# Mutating a nanobody against an ACT domain-containing protein

The target was an ACT domain-containing protein from the TACK group.

Target sequence: MAAIPKLIDILRKFGTLESLIISDAVTADGERINCVEVKMRMKEGVRIEDLLVLLKMNGFNVESFSKRGLKVKIVVTD

Starting nanobody, numbered sequentially along the chain: EVQLVESGGGVVQPGGSLRLSCVASRIGYYIAIMAWYRQTPGNQRDWLATIDRFGSTTYADSVKGRFTVSRDNAKNTVYLQMNSLRPEDTALYYCRDRLGRYWGQGTLVTVSS

Predicted starting complex, target first:
Amino acid sequence: MAAIPKLIDILRKFGTLESLIISDAVTADGERINCVEVKMRMKEGVRIEDLLVLLKMNGFNVESFSKRGLKVKIVVTD
Amino acid sequence: EVQLVESGGGVVQPGGSLRLSCVASRIGYYIAIMAWYRQTPGNQRDWLATIDRFGSTTYADSVKGRFTVSRDNAKNTVYLQMNSLRPEDTALYYCRDRLGRYWGQGTLVTVSS
């Protein structure tokens, strides 16, 4: 994913990155695509929905996410 | 690995309607981009429709105008409303996120007189 620096800048506005793993994935249609698995701790008081909106506005697709308290895992493609 | 679980299939007459549901099997997992597929015996799975978390949708030409995908983020559920059903819509229906690794069991829709 060529836009990793931009992704990191956005994510850091919402919390602390714990890991970022870049990989290839294959879609249900057989297309190879780069994806990024992000684990992070959200700042207290911020909403994950605002992060999702900002990611979409900047050309990133959130494929899925999970959360437990402030801990979030997000799978992103561009 | 999280599975998406389909439900709501059944037997209906031609011209009838059904609403299918898709939910994640794991608490704390949230569907962001999800697609509906169907499969008949001996054929590949066909893509039908896609919806993102913000409600933006796309449809295959074969179902446009008859099928509507929608979502309820509060219930973490995605729906497929199927109207004006035809015998050729008889299939096993699946939901799947784009990058999921596994197909579920699906939900069977049978359209017969």

Every gain, loss and neutral effect described here, like every structure, was computed rather than measured.

## Mutant 1

The nanobody's first mutations were Ile33 to Val in CDR1 and Phe54 to Glu in CDR2. Ile33 had formed a backbone hydrogen bond with target Glu63, while Phe54 had rested against target Leu52, Val53 and Lys56.

The pair was predicted to weaken binding, so the starting design remained the baseline. No reliable complex emerged, but a charged glutamate plausibly suited that largely nonpolar helical patch poorly.

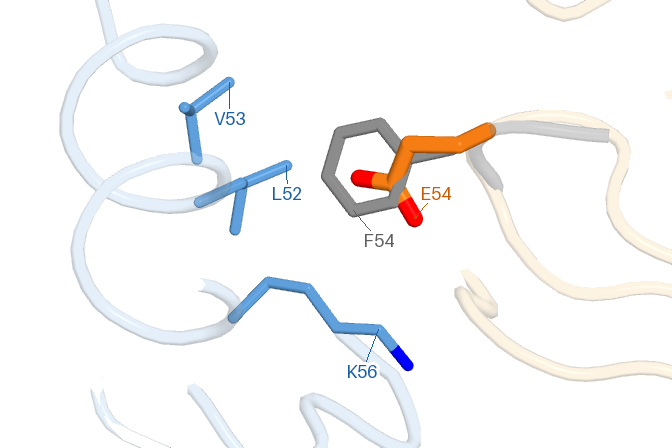
Phe54 to Glu, overlaid on the baseline pose near target Leu52, Val53 and Lys56, with the old side chain gray, the new one orange and target residues blue. These views use one predicted model apiece and draw its polar contacts as dashes; a bond that most other predictions lack is treated as absent in the text.

## Mutant 2

Arg53 to Lys was combined with Leu99 to Gly. Arg53 had touched target Phe65, and Leu99, in CDR3, had nestled among target Ala25, Thr27, Ile33, Cys35 and Glu63.

This mutant was predicted to be severely damaging and could not be placed with confidence. Glycine probably left the leucine's niche empty, though the lysine may also have mattered.

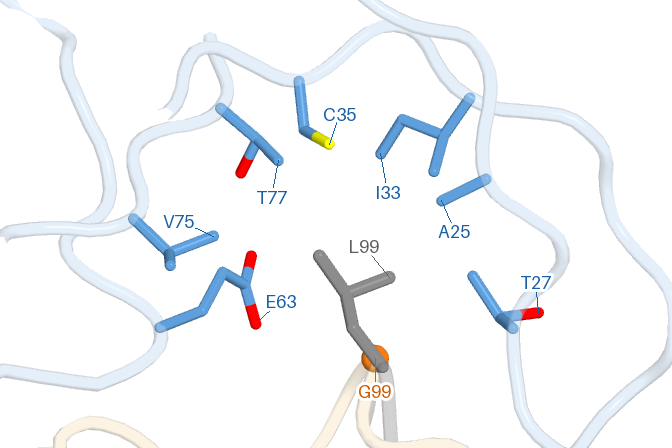
Leu99 to Gly, overlaid on the baseline pose near target Ala25, Thr27, Ile33 and Cys35.

## Mutant 3

Next came Tyr29 to Lys and Leu99 to Phe, replacing a ring that lay against target Ser64 and the same nestled leucine.

Binding was predicted to weaken greatly, and the arrangement of the complex was uncertain. Phenylalanine is hydrophobic but may have been too bulky for the niche; its effect could not be separated from the lysine's.

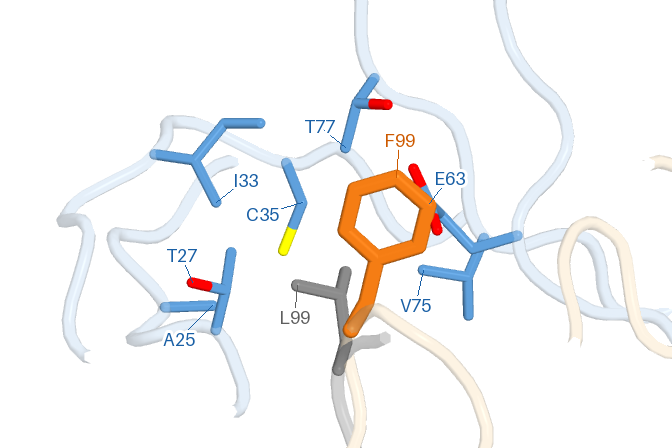
Leu99 to Phe, overlaid on the baseline pose near target Ala25, Thr27, Ile33 and Cys35.

## Mutant 4

This mutant carried Ala32 to Pro and Arg53 to Tyr. The alanine had contacted target Val62 and Glu63, and the arginine target Phe65.

The combination was predicted to be advantageous and became the baseline. Pro32 met target Val62, Ser64 and Phe65, while Tyr53 spanned target Leu52 and Phe65. Better coverage of this hydrophobic surface may have outweighed losses elsewhere: nanobody Ile33 gave up its backbone hydrogen bond, and framework Tyr37 and Trp103 left target Ala28.

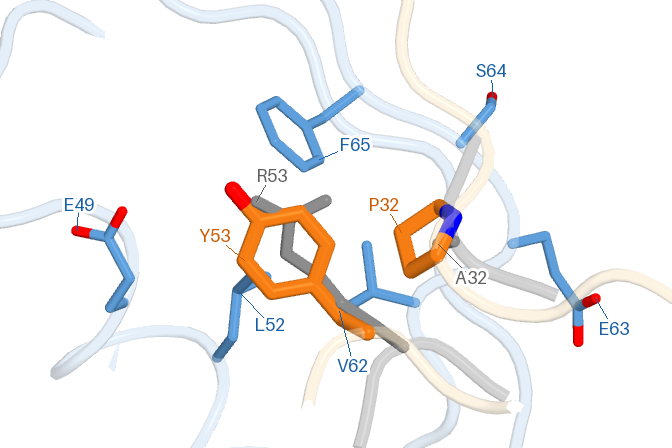
Ala32 to Pro and Arg53 to Tyr beside target Leu52, Val62, Ser64 and Phe65.

## Mutant 5

Tyr30 to Phe accompanied Gly100 to Tyr. Tyr30 had engaged target Phe65 through packing and a backbone hydrogen bond; Gly100 had no consistent partner.

The changes were predicted to be tolerated without benefit, and the baseline stood. Phe30 kept the tyrosine's contacts, suggesting that the hydroxyl was dispensable. Tyr100 reached target Ala28, and nanobody Arg101 formed a salt bridge with target Glu37, gains perhaps offset by lost packing at nanobody Arg96 and Arg98.

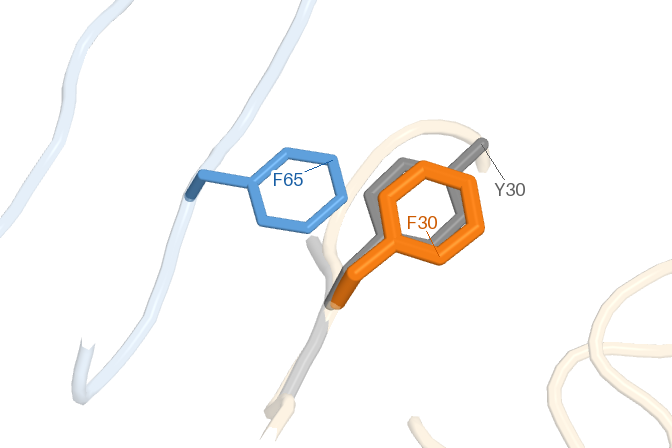
Tyr30 to Phe beside target Phe65.

## Mutant 6

The mutations were Pro32 to Val and Phe54 to Tyr. In the baseline, Pro32 touched target Val62, Ser64 and Phe65, and Phe54 touched target Leu52 and Val53.

Together they were predicted to weaken binding. Val32 added packing and a backbone hydrogen bond with target Glu63, while Tyr54 hydrogen-bonded to the backbone of target Glu49 but left Leu52. The new polar contacts may not have repaid the lost hydrophobic one.

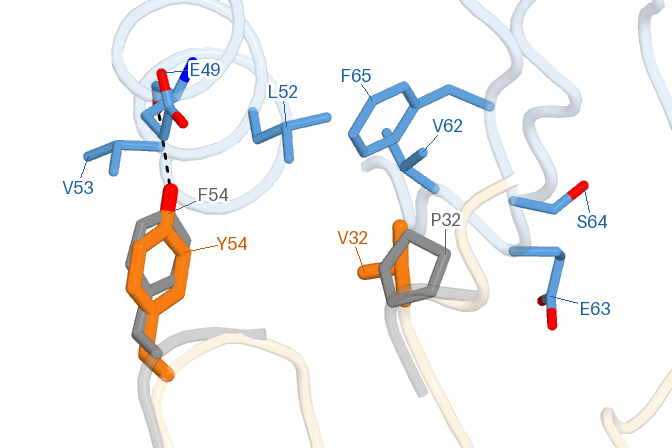
Pro32 to Val and Phe54 to Tyr near target Glu49, Leu52, Val53 and Glu63.

## Mutant 7

Tyr30 to Phe, beside target Phe65, returned with Arg98 to Gln. Arg98, in CDR3, had made a salt bridge with target Glu63, packed against Thr27, and hydrogen-bonded to Thr77 and the Ala28 backbone.

The result was predicted to be highly damaging, with no dependable pose. Since Phe30 had been tolerated in mutant 5, losing the arginine's charge and reach was the likelier cause.

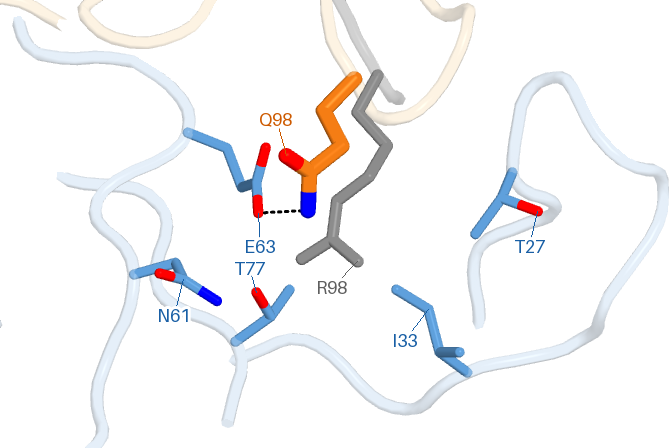
Arg98 to Gln near target Thr27, Glu63 and Thr77.

## Mutant 8

Pro32 to Arg was paired with Arg98 to Gln, altering the proline against target Val62, Ser64 and Phe65 and the partner of target Glu63.

Predicted binding weakened sharply, and no trustworthy complex was obtained. An arginine added in CDR1 apparently could not substitute for the one removed from CDR3.

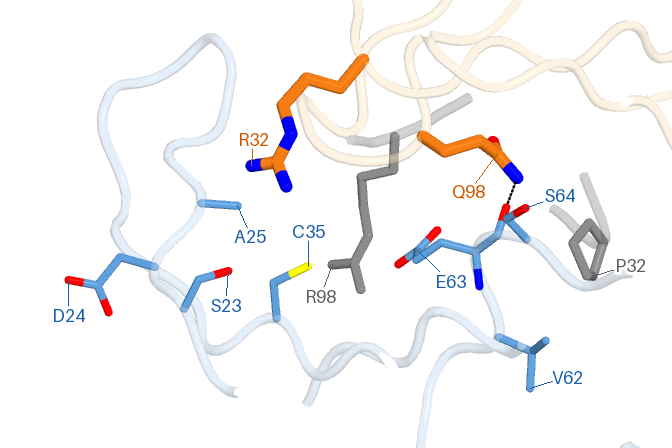
Pro32 to Arg and Arg98 to Gln, with target Asp24, Val62, Glu63 and Ser64.

## Mutant 9

Tyr29 to Thr and Ile31 to Thr both lay in CDR1. Tyr29 had only grazed target Phe65 and Ser66, and Ile31 target Glu63 and Ser64.

The predicted effect was neutral, leaving the baseline unchanged. The threonines brushed the same residues, consistent with peripheral positions that could accept smaller side chains.

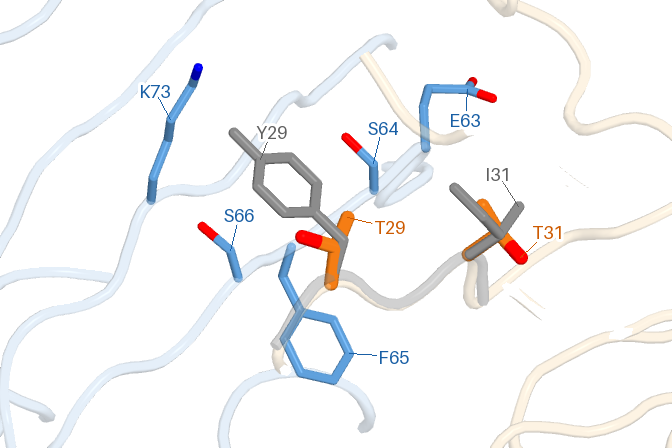
Tyr29 to Thr and Ile31 to Thr along target Glu63 through Ser66.

## Mutant 10

Tyr53 to Asn came with Arg98 to Tyr. Tyr53 had covered target Leu52 and Phe65, while Arg98 had engaged target Thr27, Ala28, Glu63 and Thr77.

This pair was predicted to weaken binding greatly. The pose was unresolved, but losing an aromatic ring at one site and a positive charge at the other could each have contributed.

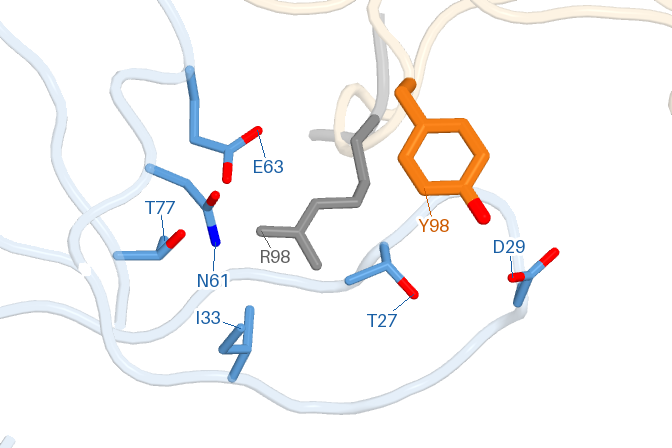
Arg98 to Tyr, overlaid on the baseline pose near target Thr27, Glu63 and Thr77.

## Mutant 11

Gly28 to Asn was tried with Tyr29 to Thr. Gly28 had shared a backbone hydrogen bond with target Lys67, and Tyr29 had skimmed target Phe65 and Ser66.

Binding was predicted to strengthen greatly, and both mutations entered the baseline. Asn28 kept the backbone bond, and Thr29 made only glancing contact. Elsewhere, nanobody Arg45 hydrogen-bonded to the backbone of target Ala28, which nanobody Arg96 left, and nanobody Arg98 packed against target Glu63. Replacing the flexible glycine may have steadied the loop, but the local contacts did not explain so large a gain.

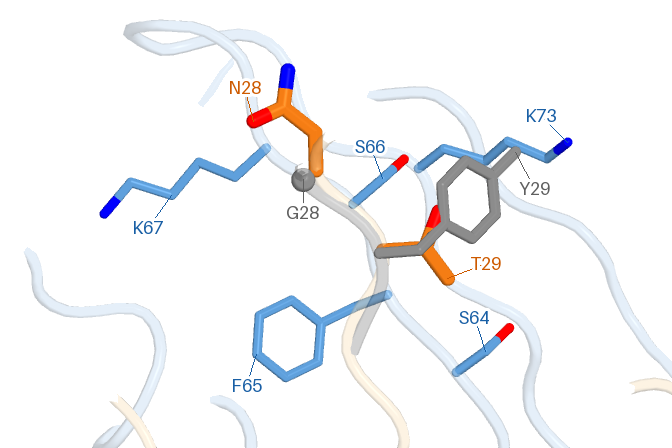
Gly28 to Asn and Tyr29 to Thr along target Ser64 through Lys67.

## Mutant 12

CDR2 received Phe54 to Trp and Gly55 to Lys. Phe54 had leaned on target Glu49, Leu52 and Val53, whereas Gly55 had no lasting contact.

The mutant was predicted to be tolerated but no better, and was set aside. Trp54 covered target Leu52, Val53 and Lys56, and Lys55 found no steady partner. The helix seemed to accommodate a larger ring without rewarding it.

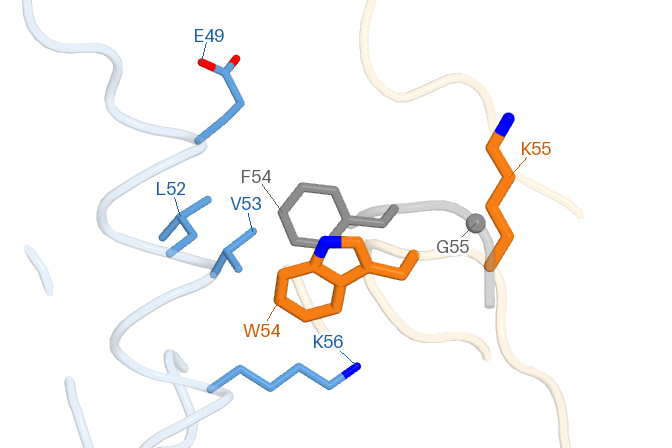
Phe54 to Trp and Gly55 to Lys near target Glu49, Leu52, Val53 and Lys56.

## Mutant 13

Tyr30 to Leu and Arg98 to Leu replaced the ring against target Phe65 and the arginine bonded to target Ala28, Glu63 and Thr77.

They were predicted to be very damaging, and the nanobody could not be reliably positioned. Leucine cannot form the salt bridge, a likely cost, although the change at position 30 may have added to it.

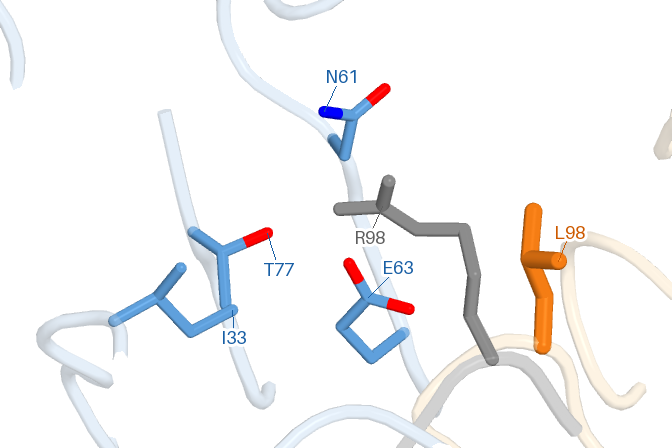
Arg98 to Leu, overlaid on the baseline pose near target Asn61, Glu63 and Thr77.

## Mutant 14

Tyr30 to Ile was joined by Leu99 to Arg. Tyr30 had contacted target Phe65, and Leu99 target Ala25, Ile33 and Glu63.

A large weakening was predicted, without a convincing pose. Along with the glycine and phenylalanine mutants, this suggested that position 99 needed a medium-sized hydrophobic residue, though it was never mutated alone.

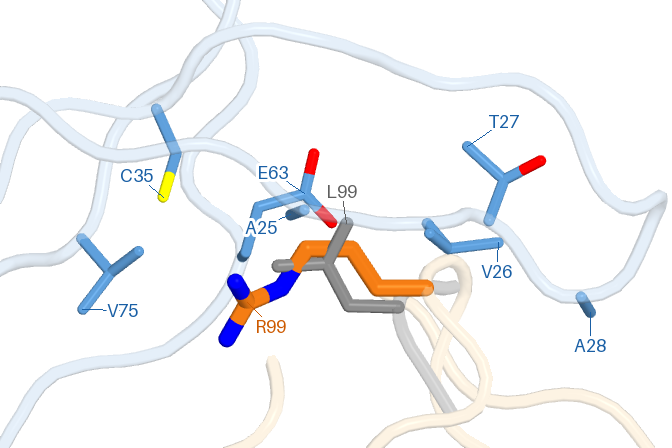
Leu99 to Arg near target Ala25, Thr27, Cys35 and Glu63.

## Mutant 15

Here the mutations were Ile31 to Leu and Tyr53 to His. Ile31 had scarcely reached target Glu63, while Tyr53 had lain across target Leu52 and Phe65.

The combination was predicted to be strongly damaging. Leu31 had no stable contact, and His53 kept target Phe65 but exchanged Leu52 for a hydrogen bond to the Val62 backbone. In CDR1, Thr29 and Ile33 gained contacts, but Asn28 lost its backbone bond and Pro32 much of its packing. The smaller, more polar histidine may have unsettled the fit.

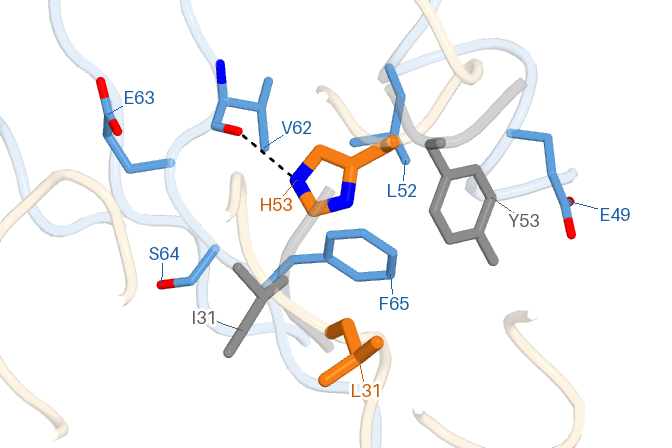
Ile31 to Leu and Tyr53 to His near target Leu52, Val62, Glu63 and Phe65.

## Mutant 16

Tyr30 to Lys was made alongside Arg101 to Ile. Tyr30 had sat against target Phe65, and Arg101 had lightly touched target Ala25, Cys35 and Val75.

Binding was predicted to weaken substantially. Lys30 retained the Phe65 contacts, Ile101 had no steady partner, and nanobody Asn28 lost its bond to target Lys67. An aromatic residue at position 30 may have supported CDR1 better than a flexible lysine.

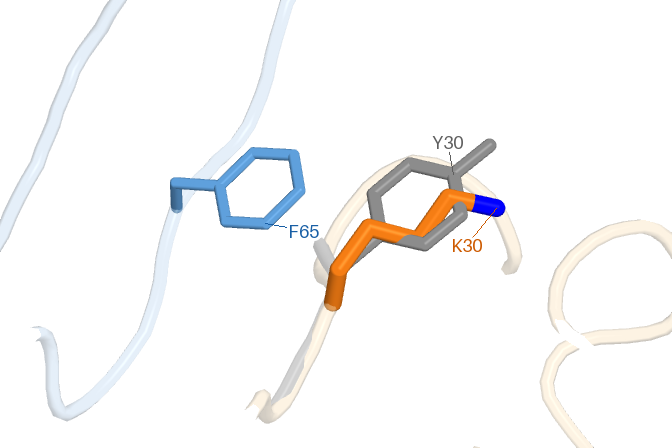
Tyr30 to Lys beside target Phe65.

## Mutant 17

Thr29 to Phe was combined with Ile31 to Leu. Thr29 had only brushed target Ser64, Phe65 and Ser66, and Ile31 target Glu63.

The pair was predicted to be advantageous and was adopted. Both new side chains packed against target Ser64, perhaps outweighing the loss of hydrogen bonds from nanobody Arg45 and Arg98 to target Ala28, and of Arg98's packing on target Glu63. Leu31 had also appeared in mutant 15, so any benefit from it probably depended on its neighbors.

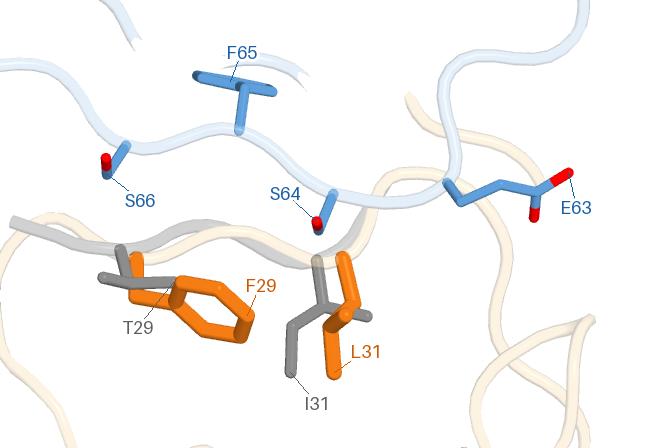
Thr29 to Phe and Ile31 to Leu along target Glu63 through Ser66.

## The final design and the target's preferences

Mutant 17 was the best design overall, predicted to bind far more strongly than the start. It carried Gly28 to Asn, Tyr29 to Phe, Ile31 to Leu, Ala32 to Pro and Arg53 to Tyr.

Final sequence: EVQLVESGGGVVQPGGSLRLSCVASRINFYLPIMAWYRQTPGNQRDWLATIDYFGSTTYADSVKGRFTVSRDNAKNTVYLQMNSLRPEDTALYYCRDRLGRYWGQGTLVTVSS

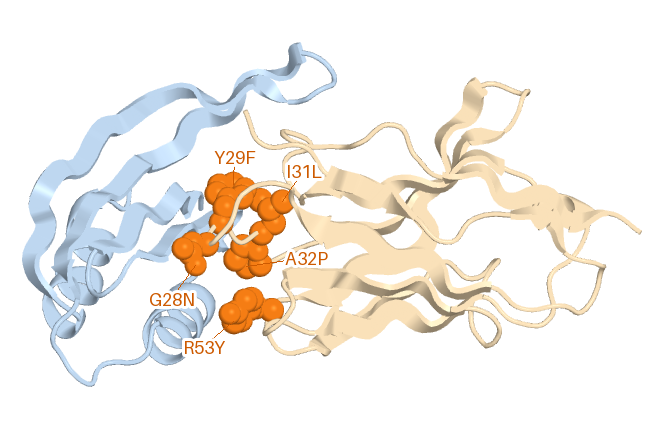
The final complex, with the target pale blue, the nanobody pale orange and side chains that differ from the start as orange spheres.

Because mutations came in pairs, preferences at single positions remained inferences. The predictions favored a CDR1 running along the target strand from Val62 to Lys67, with backbone hydrogen bonds from Asn28 and an aromatic residue 30, and nonpolar packing from Phe29, Leu31 and Pro32. In CDR2, they favored Tyr53 and either Phe or Trp at 54 over target Leu52, Val53 and Phe65, beside the unchanged salt bridge from nanobody Asp52 to target Lys56. In CDR3, they favored Arg98 for target Glu63 and Thr77, and Leu99 against target Ile33.

The changes to avoid, on these predictions, were replacing Arg98, altering the size or charge of Leu99, removing the ring at position 30, and making positions 53 or 54 more polar, even in exchange for a new hydrogen bond.